# Substitutions in an antibody Fv against Pseudomonas PilZ

The target was the pilus assembly protein PilZ from Pseudomonas: MSATSVNSPAQLDYGLDTPTGRITRSAECRIGLEQVENDPFCFAIRVPAPLPEDLEQARTLVLRVEGRRLQGTVRHSERLEDDSLRLVVEPD

The starting Fv, with its heavy chain (HC) and light chain (LC) each numbered sequentially, was: VH: QVQLQESGPGLVKPSETLSLTCTVSGFSVEFNHWHWVRQAPGKGLEWLGVILILGRTLYNTPFTSRLTISVDTSKNQFSLKLSSVTAADTAVYYCARQNRSYFDHWGQGTLVTVSS VL: EIVLTQSPDFQSVTPKEKVTITCRASQSTDAPVHWYQQKPDQSPKLLIKHTSELHSGIPSRFSGSGSGTDFTLTINSLEAEDAATYYCQQLYDNTFTFGQGTKLEIK

The two are predicted to dock like this:
């Protein structure tokens, strides 16, 4: 079974590694939620273009959507043909 | 401060359906994976199943024909139904929250006795 | 299906002793093992995550190690409050598996 994606307003806090240490960025955007066919314990977030700065390099993610807070590790990301970004996240 | 609390009848007759609810506070039930684990008296922990973040369920093999796990987002709860119970289903039932591949929060557990 | 087999099933121990509990997986995976403590009439409590990482608030006398099929939980200087049953746990092939438990009692 797959969930229908919904464009929902969300707040993203995401962490990435730099040579001088870990930094965190914040963005407000709309997201869709998707199942990950081969990994039921992960979910995917689709973020439409234009993308928040450095989102492709995110290693960790805190998502606030519809009054809920999700936290997890970004396992990988992929730029899609419509220039959106799909991030596969394992929840904490 | 995430908290989980099991509730439901402590006594169930054989052949009937065991029904329990876990109430979650301090965290939204809609955006995580939620588990049921049980422990027969004097025995070890036995994983029953999970309702995943997007609503899919996975059940431990022995329970696939009898177990249903569901979520009620309006009450911030998830529930267990186990049909056709026998004395072997007498146990303390725990709800638990998954983090990565481990369980970081547990309810206090509720004893369910299956007896005539 | 993974079976986790703990040793010993039961051990009577003296305070201050070093205690080692083993957990053996029926096949080798890349999955970590996690450890829980359960005191009488209480729910399980996470001790060690990811094989060797101490969970927040857990005393440093607890440690974990292992890889492949063989994992251990060590209590370096046992305290009376450590009398409990200990479980290992693994997620593999979409299934959560617990070991059968190791009960520690104080002599």
């Amino acid at each position: 079974m797959s969930a229908t994606s919904v464009n929902s307003p969300a707040q993203l806090d995401y962490g990435l590694d730099t040579p001088t240490g870990r930094i965190t960025r914040s963005a407000e955007c709309r997201i869709g939620l998707e199942q990950v066919e081969n990994d039921p314990f992960c979910f995917a977030i689709r973020v439409p273009a234009p993308l928040p700065e450095d989102l492709e390099q995110a290693r960790t993610l805190v998502l606030r959507v519809e009054g809920r807070r999700l936290q997890g590790t970004v396992r990988h990301s992929e730029r899609l043909e419509d220039d959106s970004l799909r991030l596969v996240v394992e929840p904490d | 401060q995430v908290q989980l609390q099991e509730s439901g009848p402590g006594l169930v007759k054989p052949s009937e359906t065991l029904s329990l609810t876990c109430t979650v506070s301090g965290f939204s039930v809609e955006f995580n994976h939620w588990h049921w684990v049980r422990q027969a008296p004097g025995k070890g922990l036995e994983w029953l199943g999970v309702i995943l973040i997007l609503g899919r369920t996975l059940y431990n093999t022995p329970f696939t024909s009898r177990l249903t796990i569901s979520v009620d987002t309006s009450k911030n709860q998830f529930s267990l139904k186990l049909s056709s119970v026998t004395a072997a289903d007498t146990a303390v039932y725990y709800c638990a929250r998954q983090n990565r591949s481990y369980f970081d929060h547990w309810g206090q557990g509720t004893l369910v006795t299956v007896s005539s | 299906e993974i079976v986790l087999t703990q040793s010993p099933d039961f051990q009577s121990v003296t305070p201050k002793e070093k205690v080692t509990i083993t957990c053996r997986a029926s096949q080798s995976t890349d999955a970590p093992v996690h450890w829980y403590q359960q005191k009488p009439d209480q729910s399980p409590k996470l001790l060690i995550k990811h094989t060797s990482e101490l969970h927040s608030g857990i005393p440093s006398r607890f440690s974990g190690s292992g890889s492949g099929t063989d994992f251990t939980l060590t209590i370096n200087s046992l305290e009376a409050e450590d009398a409990a049953t200990y479980y290992c746990q693994q997620l593999y092939d979409n299934t959560f598996t617990f070991g059968q438990g190791t009960k520690l009692e104080i002599k």

Every structure and binding effect described here was computed, not measured.

## 1. HC N99D

HC N99D was predicted to bind worse than the starting design, which remained the current lead. In CDR-H3, Asn99 rested against target Asp92, and the aspartate did too. With shape nearly unchanged, the likely cost was putting two negative charges side by side.

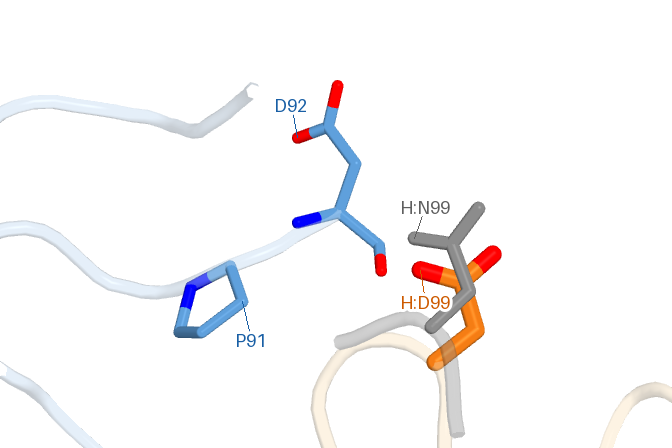
HC N99D near target Pro91 and Asp92, with the old side chain in gray, the new one in orange and target residues in blue. Only one of the repeated predictions is pictured each time, with dashes for its possible hydrogen bonds; the text follows the consensus of the predictions, so the two can differ.

## 2. HC L52Q

HC L52Q was predicted to destabilize the complex greatly. Leu52 in CDR-H2 lay against target Pro40 and Phe41, whereas the mutant could not be placed reliably. Those nonpolar rings probably suited the shape and greasiness of leucine better than a polar amide.

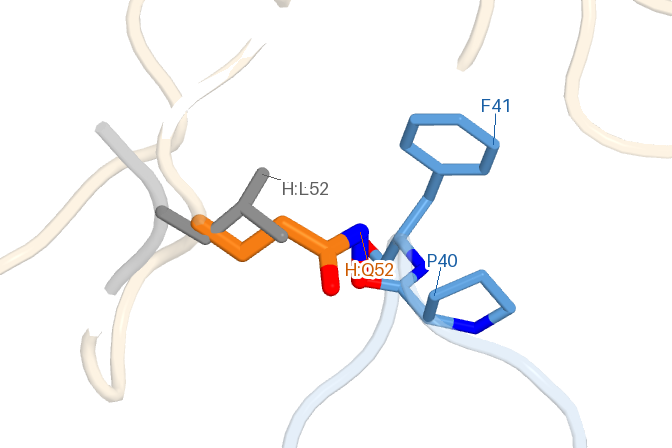
HC L52Q beside target Pro40 and Phe41.

## 3. HC L54T

The HC L54T mutant was expected to be a much weaker binder. Leu54, also in CDR-H2, contacted target Ala3, Leu33, Glu34 and Gln35. No dependable binding geometry emerged with threonine, which may have been too short and polar to cover that patch.

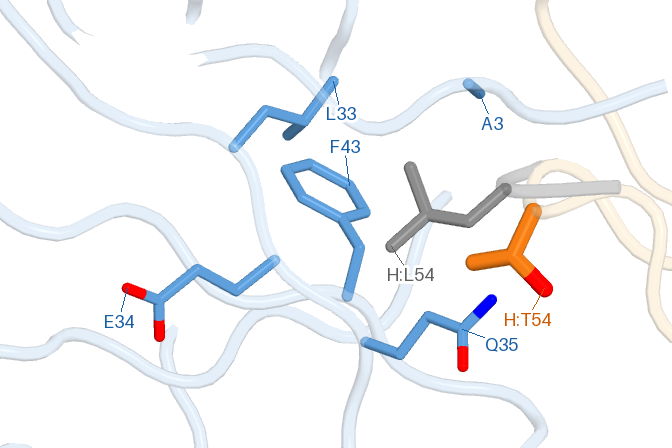
HC L54T with target Ala3, Leu33, Glu34, Gln35 and Phe43.

## 4. HC R100K

HC R100K was predicted to stabilize the complex and became the current lead. Arg100 in CDR-H3 had hydrogen-bonded to target Thr73 and formed a salt bridge with target Asp92, but it sat close to the target's positively charged Arg75.

Lysine kept both bonds, settled against target Glu90 and no longer crowded Arg75. HC Asn32 also gained a hydrogen bond to the target Asp92 backbone. The smaller charged group plausibly preserved the attraction while easing the repulsion.

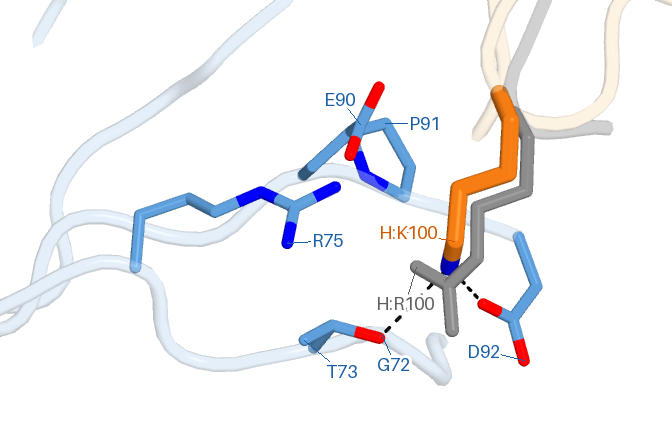
HC R100K among target Thr73, Arg75, Glu90 and Asp92.

## 5. HC L54N

With HC L54N, the Fv was predicted to bind far worse than the current lead. Leu54 had been lying along target Leu33, Glu34 and Gln35, and the mutant's position on the target was uncertain. Asparagine is branched much like leucine, so the loss of nonpolar character seemed the likelier problem.

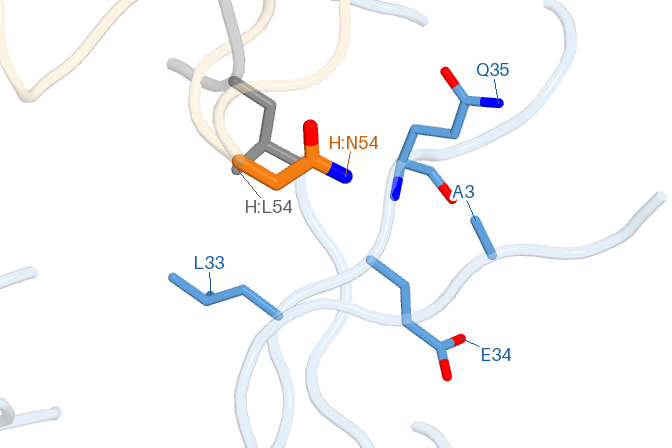
HC L54N with target Ala3, Leu33, Glu34 and Gln35.

## 6. LC N94Y

A weaker binder was expected from LC N94Y. In CDR-L3, asparagine and tyrosine both leaned on target Pro40 and Phe41. The larger ring found no additional partner, and the contacts did not explain the decline.

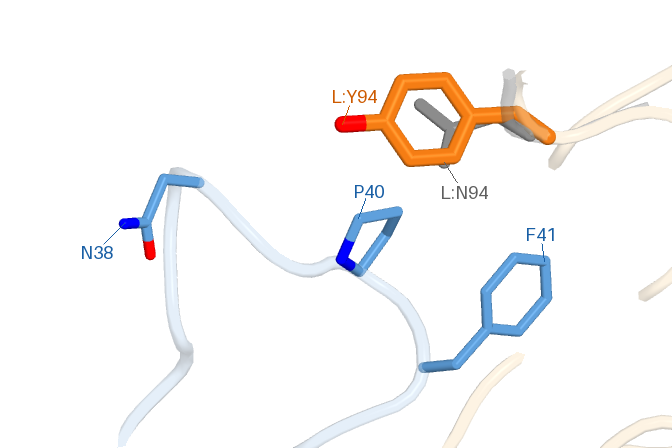
LC N94Y near target Asn38, Pro40 and Phe41.

## 7. HC R56N

HC R56N was predicted to bind far better, and it joined HC R100K in the current lead. Arg56 in CDR-H2 had only grazed target Gln35, Val36, Glu37 and Pro40, and asparagine merely brushed Gln35.

The larger changes lay elsewhere. HC Glu30 and HC Ile53 gained hydrogen bonds from their backbones to target Arg68, and HC Val50 met target Phe41. In exchange, Arg68 lost its salt bridge with HC Glu30 and its contact with HC Ser28, while HC Phe31 left target Leu70. Removing a long, little-used side chain may have let the loops seat differently, though its own contacts did not account for the gain.

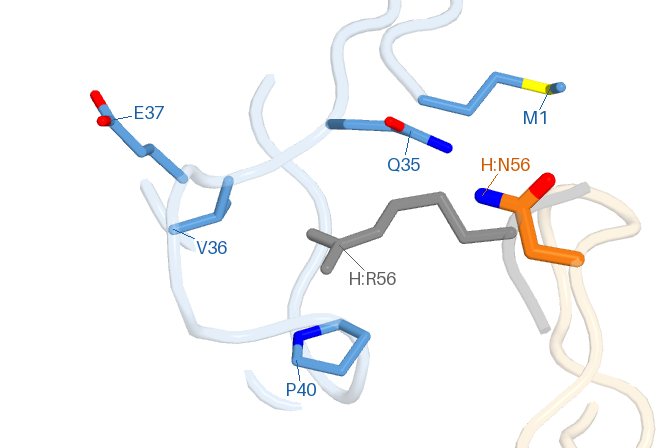
HC R56N with target Gln35, Val36, Glu37 and Pro40.

## 8. HC L52F

HC L52F was expected to give a much weaker binder. Phenylalanine still touched target Pro40 and Phe41, as leucine had, but HC Val50 parted from target Phe41, HC Leu58 from target Pro40 and HC Lys100 from target Glu90. The bulkier ring probably disturbed the surrounding fit. Together with HC L52Q, this suggested that both size and polarity mattered here.

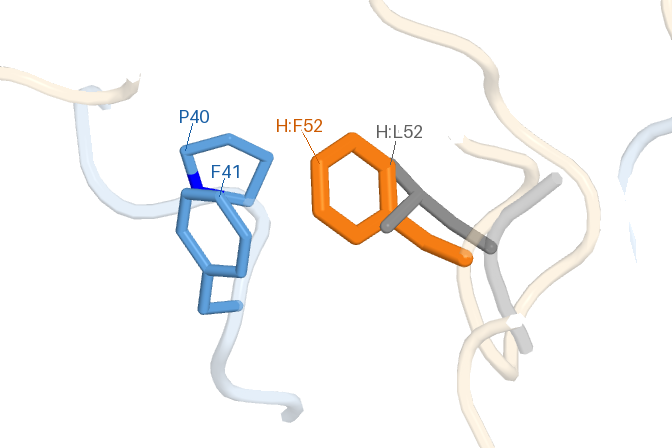
HC L52F beside target Pro40 and Phe41.

## 9. HC I53V

HC I53V was predicted to destabilize the complex severely. Ile53 in CDR-H2 had nestled against target Leu70 and Pro91 while its backbone hydrogen-bonded to target Arg68. Valine retained only a glancing contact with Leu70. Being one carbon smaller, it apparently lacked the reach to hold this part of the loop in place.

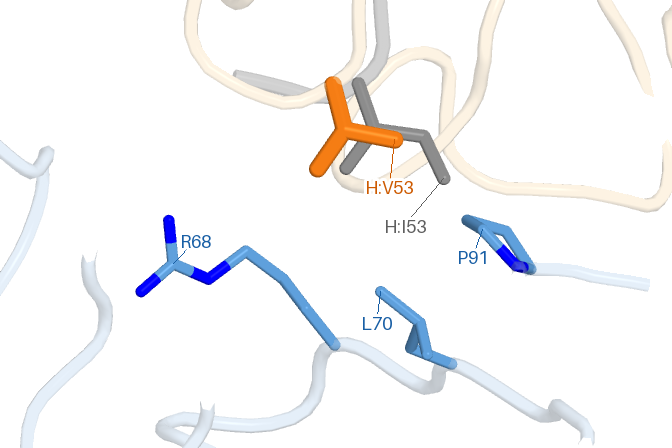
HC I53V with target Arg68, Leu70 and Pro91.

## 10. HC V50I

The HC V50I mutant was predicted to bind much worse. Either residue at this CDR-H2 position touched target Phe41, but with isoleucine the backbones of HC Glu30 and HC Ile53 lost their hydrogen bonds to target Arg68. The extra carbon may have nudged the loops out of register.

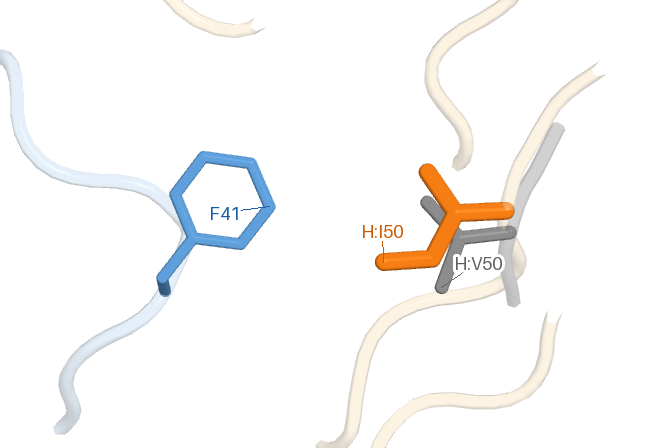
HC V50I next to target Phe41.

## 11. HC L54R

A far weaker binder was expected from HC L54R. Leucine had contacted target Leu33 and Gln35, and the arginine mutant yielded no trustworthy arrangement. Threonine, asparagine and arginine differ in size but are all more polar than leucine, which pointed to a need for a hydrophobic side chain.

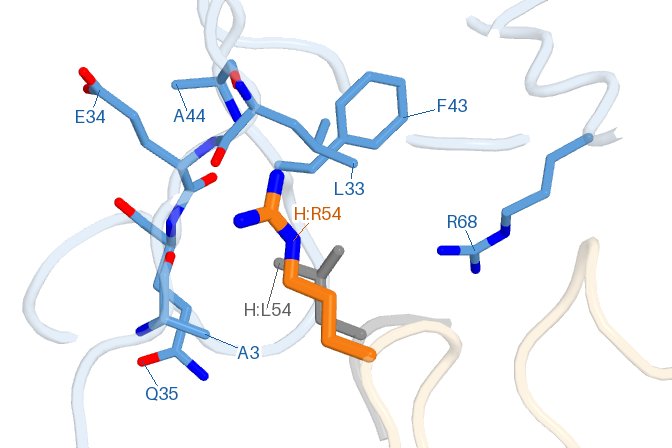
HC L54R laid onto the earlier design's pose, with target Leu33, Glu34, Gln35, Phe43 and Arg68.

## 12. HC K100R

HC K100R, which restored the original residue, was predicted to destabilize the complex strongly. In the current lead, Lys100 touched target Glu90, shared a backbone-to-backbone hydrogen bond with target Pro91 and formed a salt bridge with target Asp92.

Arginine kept only the Glu90 contact and again approached target Arg75, while HC Val50 lost target Phe41. Lysine had now been favored in both backgrounds, supporting the idea that arginine fitted poorly beside a like charge.

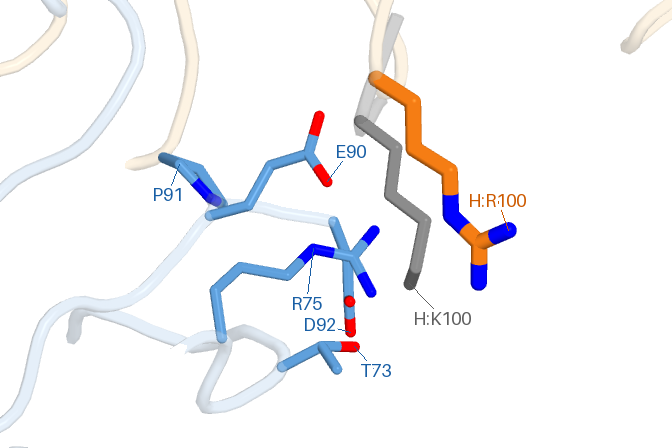
HC K100R among target Arg75, Glu90, Pro91 and Asp92.

## 13. HC L58K

HC L58K was predicted to bind far worse. Leu58 in CDR-H2 had helped cover target Pro40 and Phe41, whereas lysine made no lasting contact with the target. A new backbone hydrogen bond between HC Leu54 and target Ala3 evidently did not make up for the lost nonpolar packing.

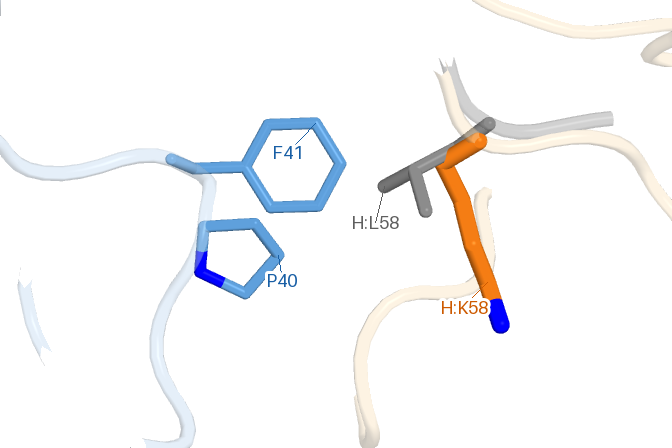
HC L58K beside target Pro40 and Phe41.

## 14. LC T29G

LC T29G was predicted to leave binding essentially unchanged and was not kept. Neither threonine nor glycine at this CDR-L1 position engaged the target consistently, which probably explained the indifference.

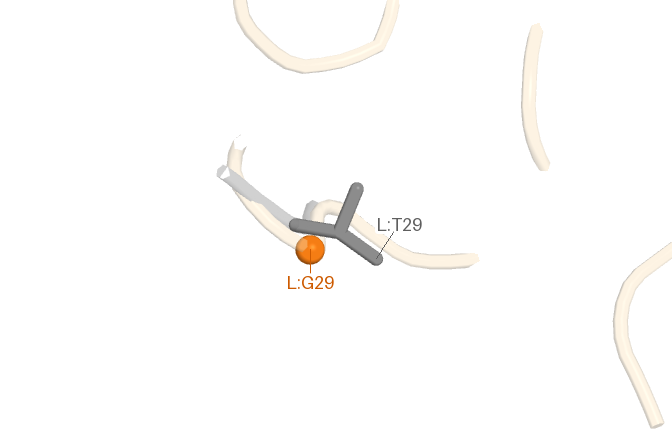
LC T29G, with no target residue close enough to be drawn.

## 15. HC N32E

The HC N32E mutant was expected to be a much weaker binder. Asn32 in CDR-H1 had hydrogen-bonded to the backbone of target Asp92, a residue that glutamate only skimmed. The backbone bonds from HC Glu30 and HC Ile53 to target Arg68 disappeared, as did the contact of HC Val50 with target Phe41.

HC Lys100 gained a salt bridge with target Glu90, and HC Leu54 a backbone hydrogen bond with target Ala3, but these were not enough. A longer, negative side chain probably sat badly beside the acidic Asp92.

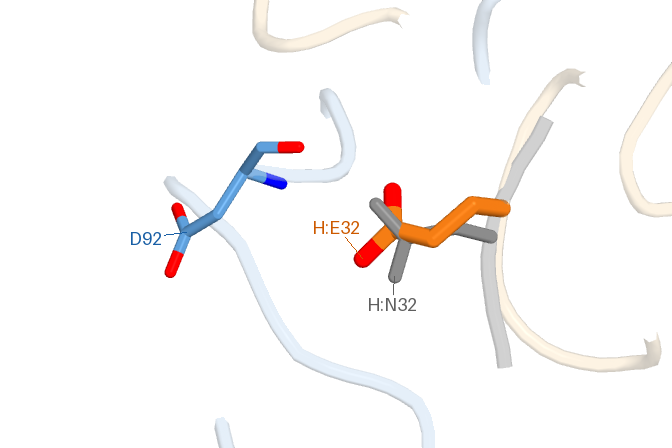
HC N32E next to target Asp92.

## 16. HC F31D

HC F31D was predicted to bind better and was carried into the current lead. Phe31 in CDR-H1 had rested on target Arg68 and Arg69. Aspartate kept those contacts, added target Leu70 and hydrogen-bonded to the Arg69 backbone.

Elsewhere, HC Glu30 closed onto target Arg68, HC His33 reached target Pro91 and HC Arg97 hydrogen-bonded to the target Asp92 backbone. A small acidic residue plausibly suited this basic stretch, although Asp31 formed no salt bridge in this model.

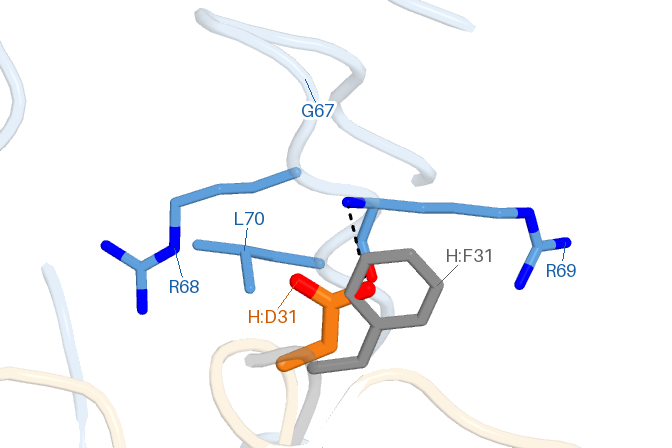
HC F31D along target Arg68, Arg69 and Leu70.

## 17. HC H33K

HC H33K was predicted to destabilize the complex greatly. His33 in CDR-H1 had touched target Phe41 and Pro91 and hydrogen-bonded to the Phe41 backbone. Lysine stayed against Pro91 but abandoned Phe41, bonding to the backbones of target Pro91 and Asp92.

HC Asp31 gained a salt bridge with target Arg68, and HC Lys100 gained packing against target Asp92. However, Lys100 lost its contact with target Glu90 and its backbone bond with Pro91, and HC Arg97 lost its bond to Asp92. The new interactions apparently could not replace the histidine ring's hold on Phe41 and the disrupted CDR-H3 contacts.

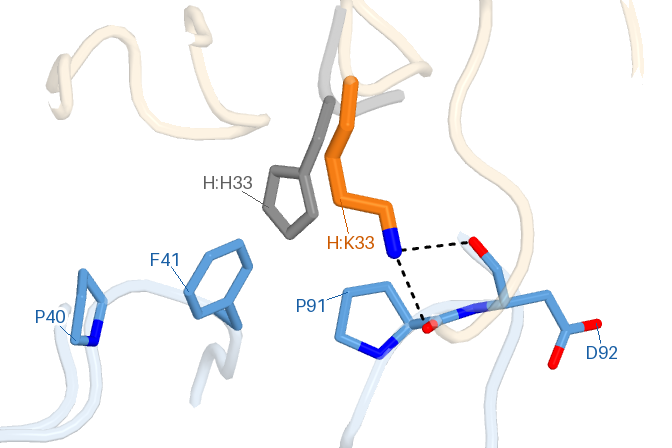
HC H33K with target Pro40, Phe41, Pro91 and Asp92.

## The final design

The best design carried HC F31D, HC R56N and HC R100K. It was predicted to bind far better than the starting Fv, and its interface was modelled with confidence.

Its sequence was: VH: QVQLQESGPGLVKPSETLSLTCTVSGFSVEDNHWHWVRQAPGKGLEWLGVILILGNTLYNTPFTSRLTISVDTSKNQFSLKLSSVTAADTAVYYCARQNKSYFDHWGQGTLVTVSS VL: EIVLTQSPDFQSVTPKEKVTITCRASQSTDAPVHWYQQKPDQSPKLLIKHTSELHSGIPSRFSGSGSGTDFTLTINSLEAEDAATYYCQQLYDNTFTFGQGTKLEIK

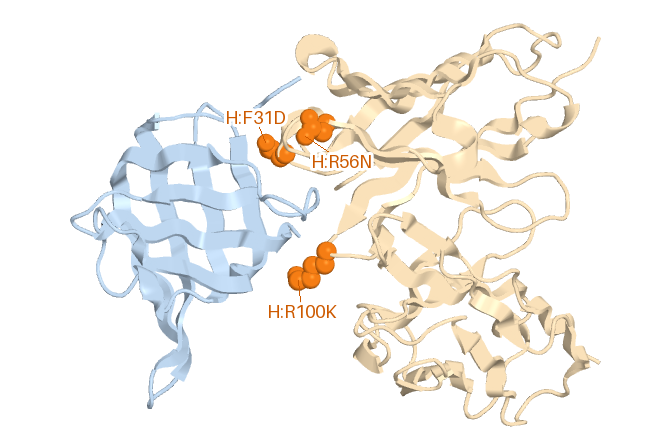
The whole final complex, with the target in pale blue, the binder in pale orange and the side chains from HC F31D, R56N and R100K as orange spheres.

## What PilZ wanted from a binder

The predictions favored a closely fitted cradle around target Pro40 and Phe41, formed by HC His33, Leu52, Leu58 and Gln98 with LC Leu91, Asn94 and Phe96. Nearby, they preferred isoleucine at HC 53 against target Leu70 and Pro91, and hydrophobic leucine at HC 54 against target Leu33 and Gln35.

Around that core, they favored aspartate at HC 31 beside target Arg68 and Arg69, lysine at HC 100 paired with target Asp92, and a short, neutral asparagine at HC 56.

They argued against polar or charged replacements for the CDR-H2 leucines, extra bulk at HC 50, HC 52 or LC 94, and a smaller residue at HC 53. They also disfavored lysine at HC 33, arginine at HC 100 near target Arg75, and acids at HC 32 or HC 99 next to target Asp92.